Biochemist: The target is a DksA C4-type domain-containing protein: MSEPGILLTARALVLHDLAARGFDDAVTVSALEDAVAERQWWLDQWPDGAEHIAGLVAQDMQDRLTDSGVRWPRCTACDDLNDHELRIEPELGPDPHWVCERAGISVSRLGQLT

The starting nanobody, numbered sequentially rather than by an antibody scheme, is: QVQLVESGGGMVQPGGSLRLSCAASGFTVIDYSMSWVRRAPGKGPEWVSSISIRRGRTLYADSVKGRFTISRDNAKNTLYLQMNSLKPEDTALYYCAKFDMSYGTVSVDWGQGTQVTVSS

The predicted pose of the binder on its target:
């Protein structure tokens, strides 16, 4: 897969999961474009990291949304009464999944949140 | 303006430890994605570790995971790399890097680097 295709795929997967939780406003989409641009630069420097891109973009969006007090994506899969967010696993690698750390449960693949 | 000054490199035996520092000025380290990158003799740059904006999420290349720890001290505006269980393969010039996003354009500020040499 070419570099543009990898980044477009990562963008599509992450945007899907943002939209699944109602985060598709202009500010969020702009932050996603910035995250994608940073990972485009990163991938240009280290092409062997192509398989990490989608998971990294997702994690970058979590970091950017924290600034506005947003927890994304909120966990709906466990019995924990406290509000918390899912984590990307593996942090670096192919086939990233959303995981609930508290219950040790893999919730879905990135791009497949409901 | 933006300055990044690395220090803490030196010569060390295999199995030894070093702590690298990156003193930042002209910006606040918590507001940017910060990375350590190294360049071994005769090789291109290799990403080592990153710490994310605000939340401080850490990532490590497989080659250093479990041995290196990235951190920052916001009061001192300084990025660190604690390097344990050093190997000859870790011999390199180590740079800290600051990533800045502006209007979809990425710019990167680098320090001058600090040399780490691991040999018997």
């Amino acid at each position: 897969m070419s570099e543009p295709g990898i980044l477009l795929t990562a963008r599509a997967l992450v945007l899907h999961d943002l939209a699944a939780r109602g985060f598709d406003d202009a500010v969020t989409v702009s932050a996603l474009e910035d995250a994608v641009a940073e990972r485009q630069w990163w991938l240009d420097q280290w092409p062997d990291g192509a398989e990490h891109i989608a998971g990294l973009v997702a994690q970058d969006m979590q970091d950017r949304l924290t600034d506005s007090g947003v927890r994304w994506p909120r966990c709906t899969a466990c019995d924990d009464l406290n509000d918390h967010e899912l984590r990307i696993e593996p942090e670096l690698g192919p086939d990233p999944h959303w995981v609930c750390e508290r219950a040790g449960i893999s919730v879905s693949r990135l791009g497949q949140l409901t | 303006q933006v300055q990044l000054v690395e220090s803490g490199g030196g010569m060390v035996q295999p199995g030894g430890s070093l702590r690298l520092s990156c003193a930042a000025s002209g910006f606040t380290v918590i507001d940017y994605s910060m990375s350590w990158v190294r360049r071994a003799p005769g090789k291109g740059p290799e990403w080592v570790s990153s710490i994310s904006i605000r939340r401080g999420r850490t990532l490590y290349a497989d080659s250093v995971k479990g041995r290196f720890t990235i951190s920052r001290d916001n009061a001192k505006n300084t990025l660190y790399l604690q390097m344990n269980s050093l190997k000859p393969e870790d011999t390199a010039l180590y740079y800290c890097a600051k990533f800045d996003m502006s209007y979809g354009t990425v710019s990167v500020d680098w320090g001058q680097g600090t040399q780490v040499t691991v040999s018997s």

Structural biologist: All structures and binding outcomes here are computed predictions, and none has been measured.

Biochemist: How would you summarise the binding consequence of T58R/V108I in the binder?

Structural biologist: Reduced binding is predicted, so the start remains our reference, the best design so far. Binder T58 grazes target E91, and V108 rests against target W41. The variant cannot be placed reliably, and neither edit can be singled out.

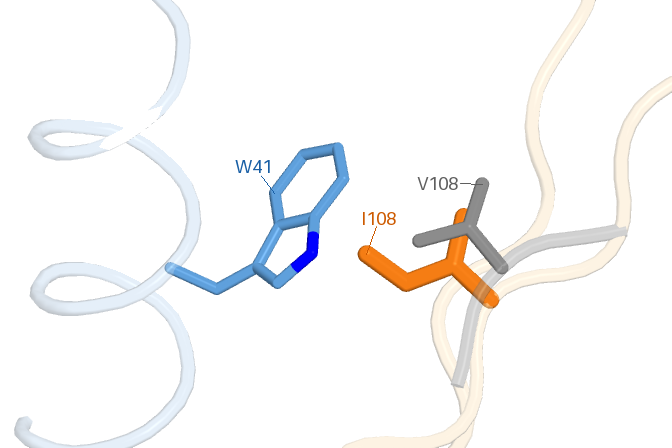
V108I beside target W41, with the old side chain gray, the new one orange and the target blue. The close-ups each come from a single predicted structure, whose polar contacts are dashed; the text counts only contacts that most of the models share.

Biochemist: What is the expected outcome of S33R/R57N/V108Y?

Structural biologist: Probably greatly diminished binding. Binder R57 forms salt bridges with target D60 and D63, which neutral asparagine cannot replace. The other edits add bulk near target E38 and W41, though the new contacts are uncertain.

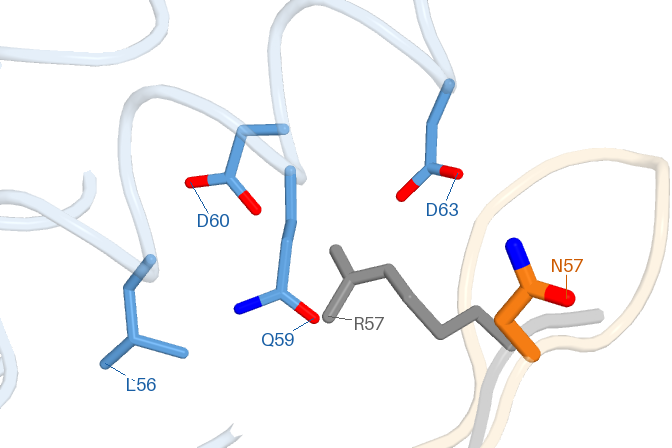
R57N overlaid on the reference pose, near target Q59, D60 and D63.

Biochemist: Would S52A/R54N/R57E likely compromise the binder's hold?

Structural biologist: Yes, severely, by prediction. In CDR2, S52 hydrogen-bonds to target D63, and R54 pairs with target D67. No dependable pose emerges, but removing those groups while making position 57 negative plausibly spoils the match to this acidic helix.

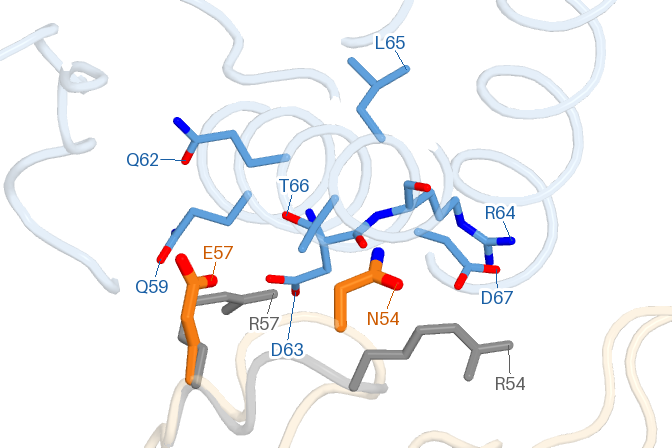
R57E and R54N overlaid on the reference pose, near target Q59, D63 and D67.

Biochemist: What does F99H/V106I/S107D mean for binding?

Structural biologist: Enhanced binding is predicted, and this becomes the reference. In CDR3, H99 keeps phenylalanine's contact with target W41 and adds a hydrogen bond to target E38. Binder I106 retains target W41 but loses A37, while position 107 makes no steady contact either way. The framework also shifts some contacts from target W46 to Q45, so the credit cannot be assigned.

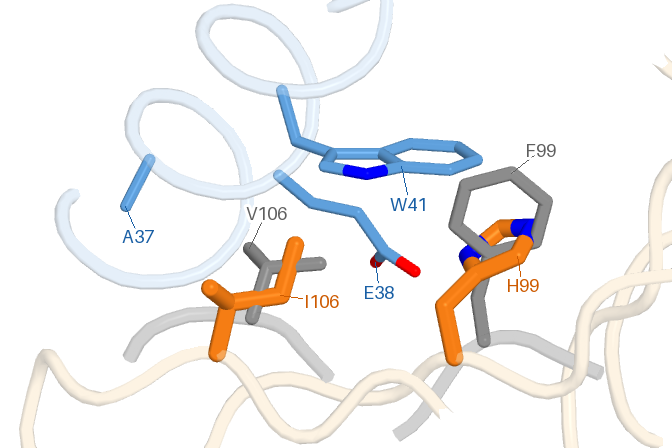
V106I and F99H with target A37, E38 and W41.

Biochemist: What should we expect from R57Q/I106Y?

Structural biologist: Much weaker predicted binding, with no trustworthy pose. Glutamine lacks the charge that binder R57 offers target D60 and D63, and tyrosine may be too large for isoleucine's place against target W41.

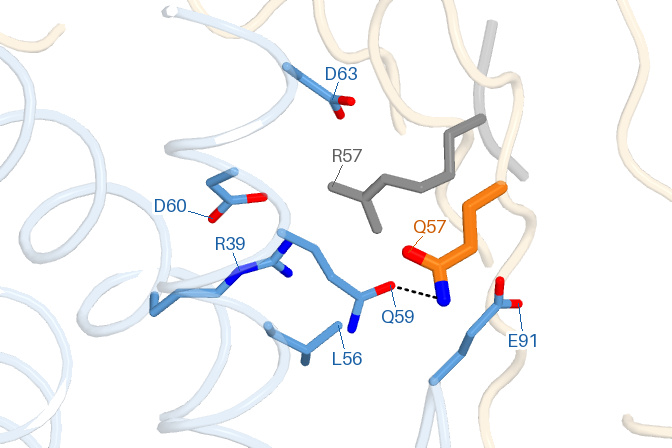
R57Q with target R39, Q59, D60 and D63.

Biochemist: Would S50V/R55H/M101Y loosen the hold?

Structural biologist: Yes, a large loss is expected. Binder R55 bridges target D63 and E85 and hydrogen-bonds to T66, a network that shorter, mostly neutral histidine is unlikely to sustain. Binder M101 lies along target D34, A37 and E38, whereas S50 has no stable partner. Where the replacements sit is unresolved.

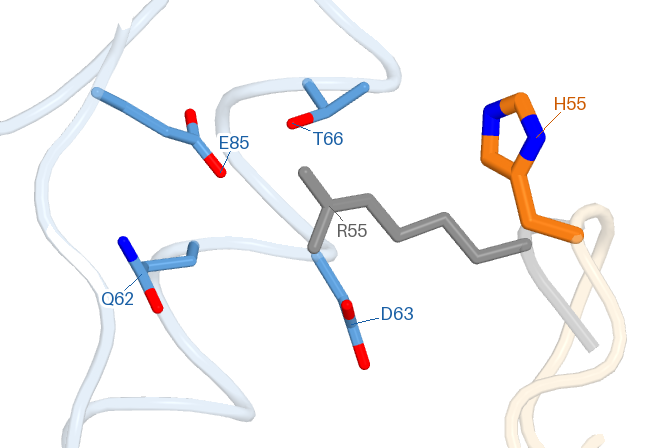
R55H overlaid on the reference pose, near target D63, T66 and E85.

Biochemist: Summarise the effect of R57S/G104V.

Structural biologist: Sharply reduced binding is predicted. Serine cannot keep binder R57's salt bridges. Binder G104 makes a backbone hydrogen bond to target D34, and valine might distort that stretch of loop, although the variant's placement is uncertain.

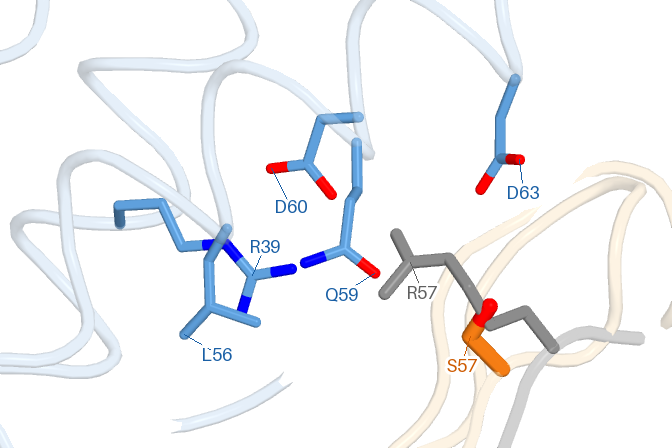
R57S with target R39, Q59, D60 and D63.

Biochemist: What is the expected outcome of S52K/M101K/S102R?

Structural biologist: Probably far poorer binding, with no convincing modelled pose. Binder S52 and S102 skim target D63 and D34 respectively, and M101 lies against target D34, A37 and E38. Positive charge looks complementary here, but these long side chains may not fit.

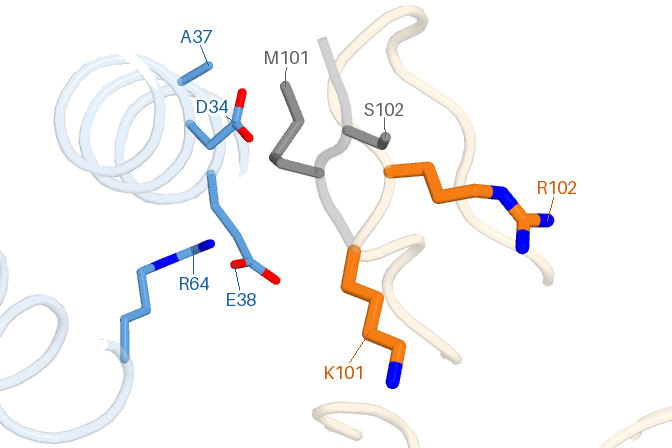
M101K and S102R overlaid on the reference pose, near target D34, E38 and R64.

Biochemist: Would R55E/D100P/Y103F compromise the hold?

Structural biologist: Yes, the predicted hold is far weaker, and the geometry is unresolved. Glutamate at binder position 55 could repel arginine's former partners, target D63 and E85. Replacing binder D100 removes a like charge near target E38, but proline may strain CDR3. Binder Y103 only brushes target D34 in the reference.

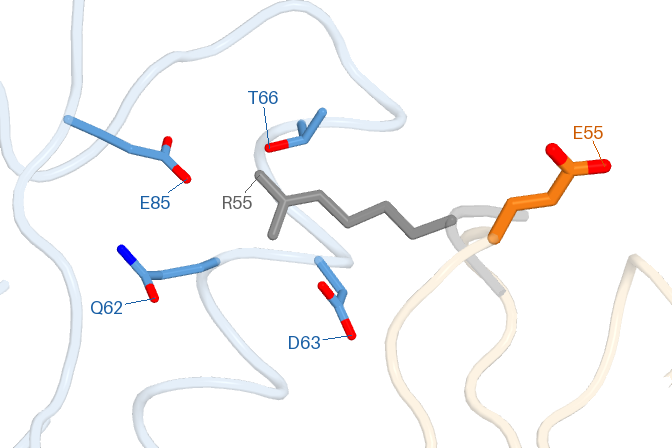
R55E with target Q62, D63, T66 and E85.

Biochemist: What is the binding consequence of M101V/I106V?

Structural biologist: Enhanced binding is predicted, making this the reference. Binder V101 keeps methionine's contacts with target D34 and E38 but gives up A37, which binder V106 now touches along with W41. Compact side chains may suit this helix face, though the two edits cannot be separated.

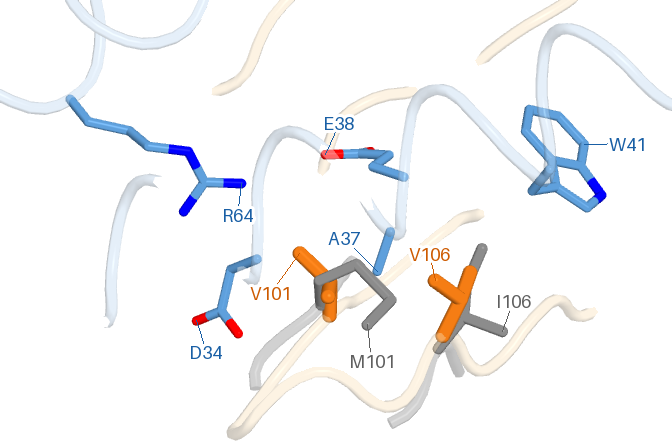
M101V and I106V with target D34, A37, E38 and W41.

Biochemist: What should we expect from H99L/V106A?

Structural biologist: Roughly unchanged predicted binding, so the reference stays. Leucine loses histidine's hydrogen bond but nestles against target E38 and W41, while alanine scarcely reaches target A37 and W41. New contacts may compensate: binder S33 hydrogen-bonds to target E38, and binder S35 and V37 meet target W41.

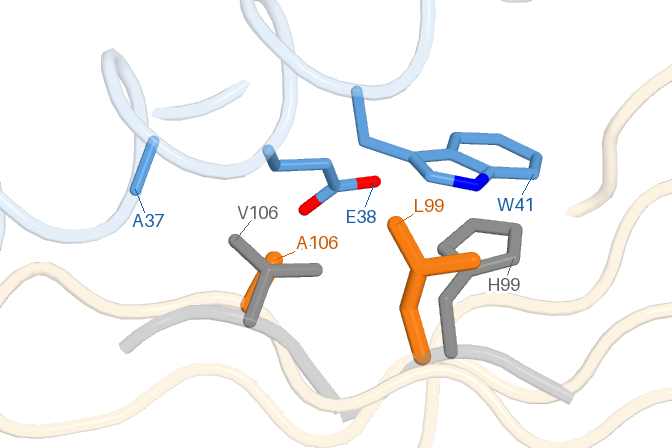
H99L and V106A with target A37, E38 and W41.

Biochemist: Would R57F/L59G weaken the hold?

Structural biologist: Yes, greatly, according to the prediction, which settles on no clear pose. Phenylalanine offers bulk without the charge to pair with target D60 and D63. Glycine removes the binder L59 side chain, which lightly touches target R39, L56, E91 and L92.

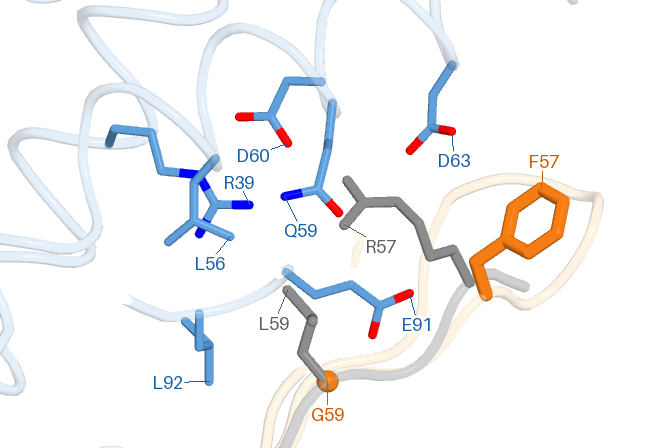
R57F and L59G overlaid on the reference pose, near target D60, D63, E91 and L92.

Biochemist: How would you sum up H99Q/G104L?

Structural biologist: Strongly reduced binding is predicted, without a reliable structure. Glutamine removes binder H99's ring from beside target W41, and leucine replaces the glycine whose backbone bonds to target D34. Since position 99 accepts other side chains, losing the glycine is a plausible but unproven cause.

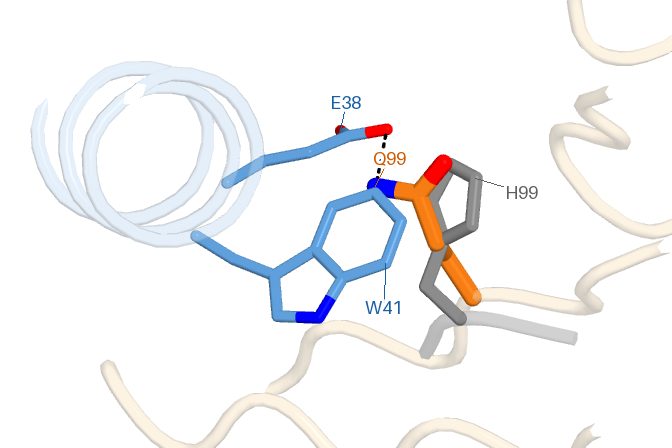
H99Q with target E38 and W41.

Biochemist: What is the expected outcome of I53P/H99F?

Structural biologist: Improved binding is expected, and this becomes the reference. Binder F99 gives up the hydrogen bond to target E38 but contacts both W41 and W42. Binder position 53 has no steady contact before or after, yet neighbouring S52 regains its hydrogen bond to target D63, and framework contacts with target Q45 disappear. Aromatic packing, a stiffer CDR2 or both could contribute.

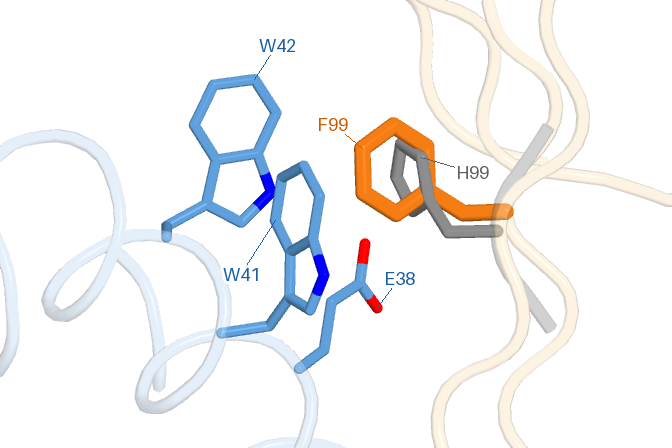
H99F with target E38, W41 and W42.

Biochemist: Would S35T/R54E compromise the hold?

Structural biologist: Yes, the computed loss is large. Binder E54 still touches target D67, but a salt bridge gives way to neighbouring negative charges. In CDR1, T35 also makes less contact with target W42 than serine does.

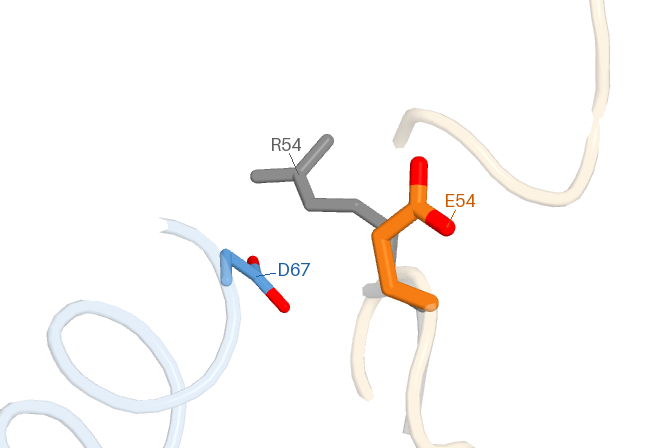
R54E with target D67.

Biochemist: Summarise the effect of R54Q/V108L.

Structural biologist: Greatly reduced binding is predicted. Binder Q54 stays against target D67 without the salt bridge, while L108 preserves valine's contact with target W41. This suggests that position 54 needs its charge, although leucine may share the blame.

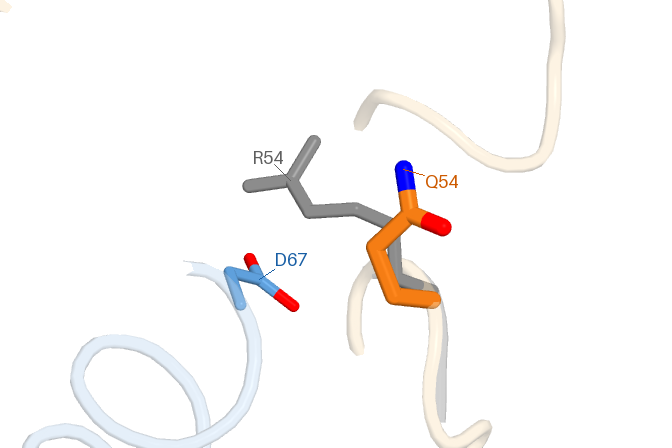
R54Q with target D67.

Biochemist: What should we expect from R54N/V101N/V106I?

Structural biologist: Much diminished predicted binding. Binder N54 trades the salt bridge to target D67 for a hydrogen bond. Binder N101 bonds to the backbone of target D34 but loses E38, and binder I106 keeps target A37 but loses W41. The new hydrogen bonds apparently cannot repay the lost charge pairing and packing.

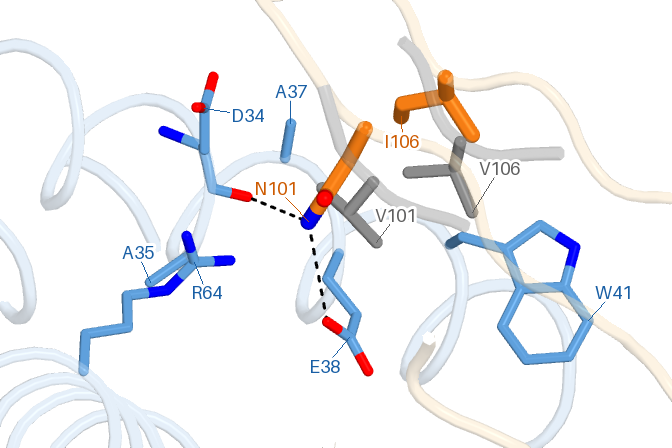
V101N and V106I with target D34, A37, E38 and W41.

Biochemist: Which design ranks highest overall?

Structural biologist: The one differing from the start by I53P/M101V/S107D, with far better predicted binding: QVQLVESGGGMVQPGGSLRLSCAASGFTVIDYSMSWVRRAPGKGPEWVSSISPRRGRTLYADSVKGRFTISRDNAKNTLYLQMNSLKPEDTALYYCAKFDVSYGTVDVDWGQGTQVTVSS

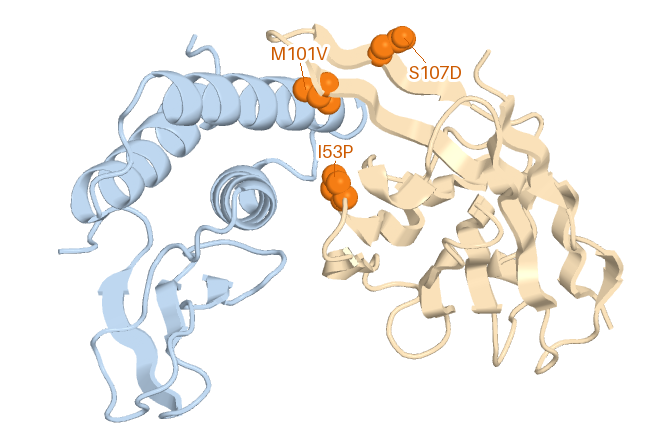
The whole final complex, with the target pale blue, the binder pale orange and side chains differing from the start as orange spheres.

Biochemist: So what does this target want from a binder?

Structural biologist: The predictions favor arginines at binder positions 54, 55 and 57, facing target D60, D63, D67 and E85, with a small hydrogen-bonding serine at 52. Every design replacing one of those arginines fares far worse, though always alongside other edits.

They also favor hydrophobic cover for target W41, W42 and W46, supplied by binder F99, V106 and V108 and framework V37, W47 and W110. Near target D34, they prefer a compact V101 and the backbone hydrogen bonds of binder Y103 and G104. The changes to avoid appear to be neutralising or reversing the CDR2 charges, enlarging G104, and adding long basic side chains simply because an acid is nearby.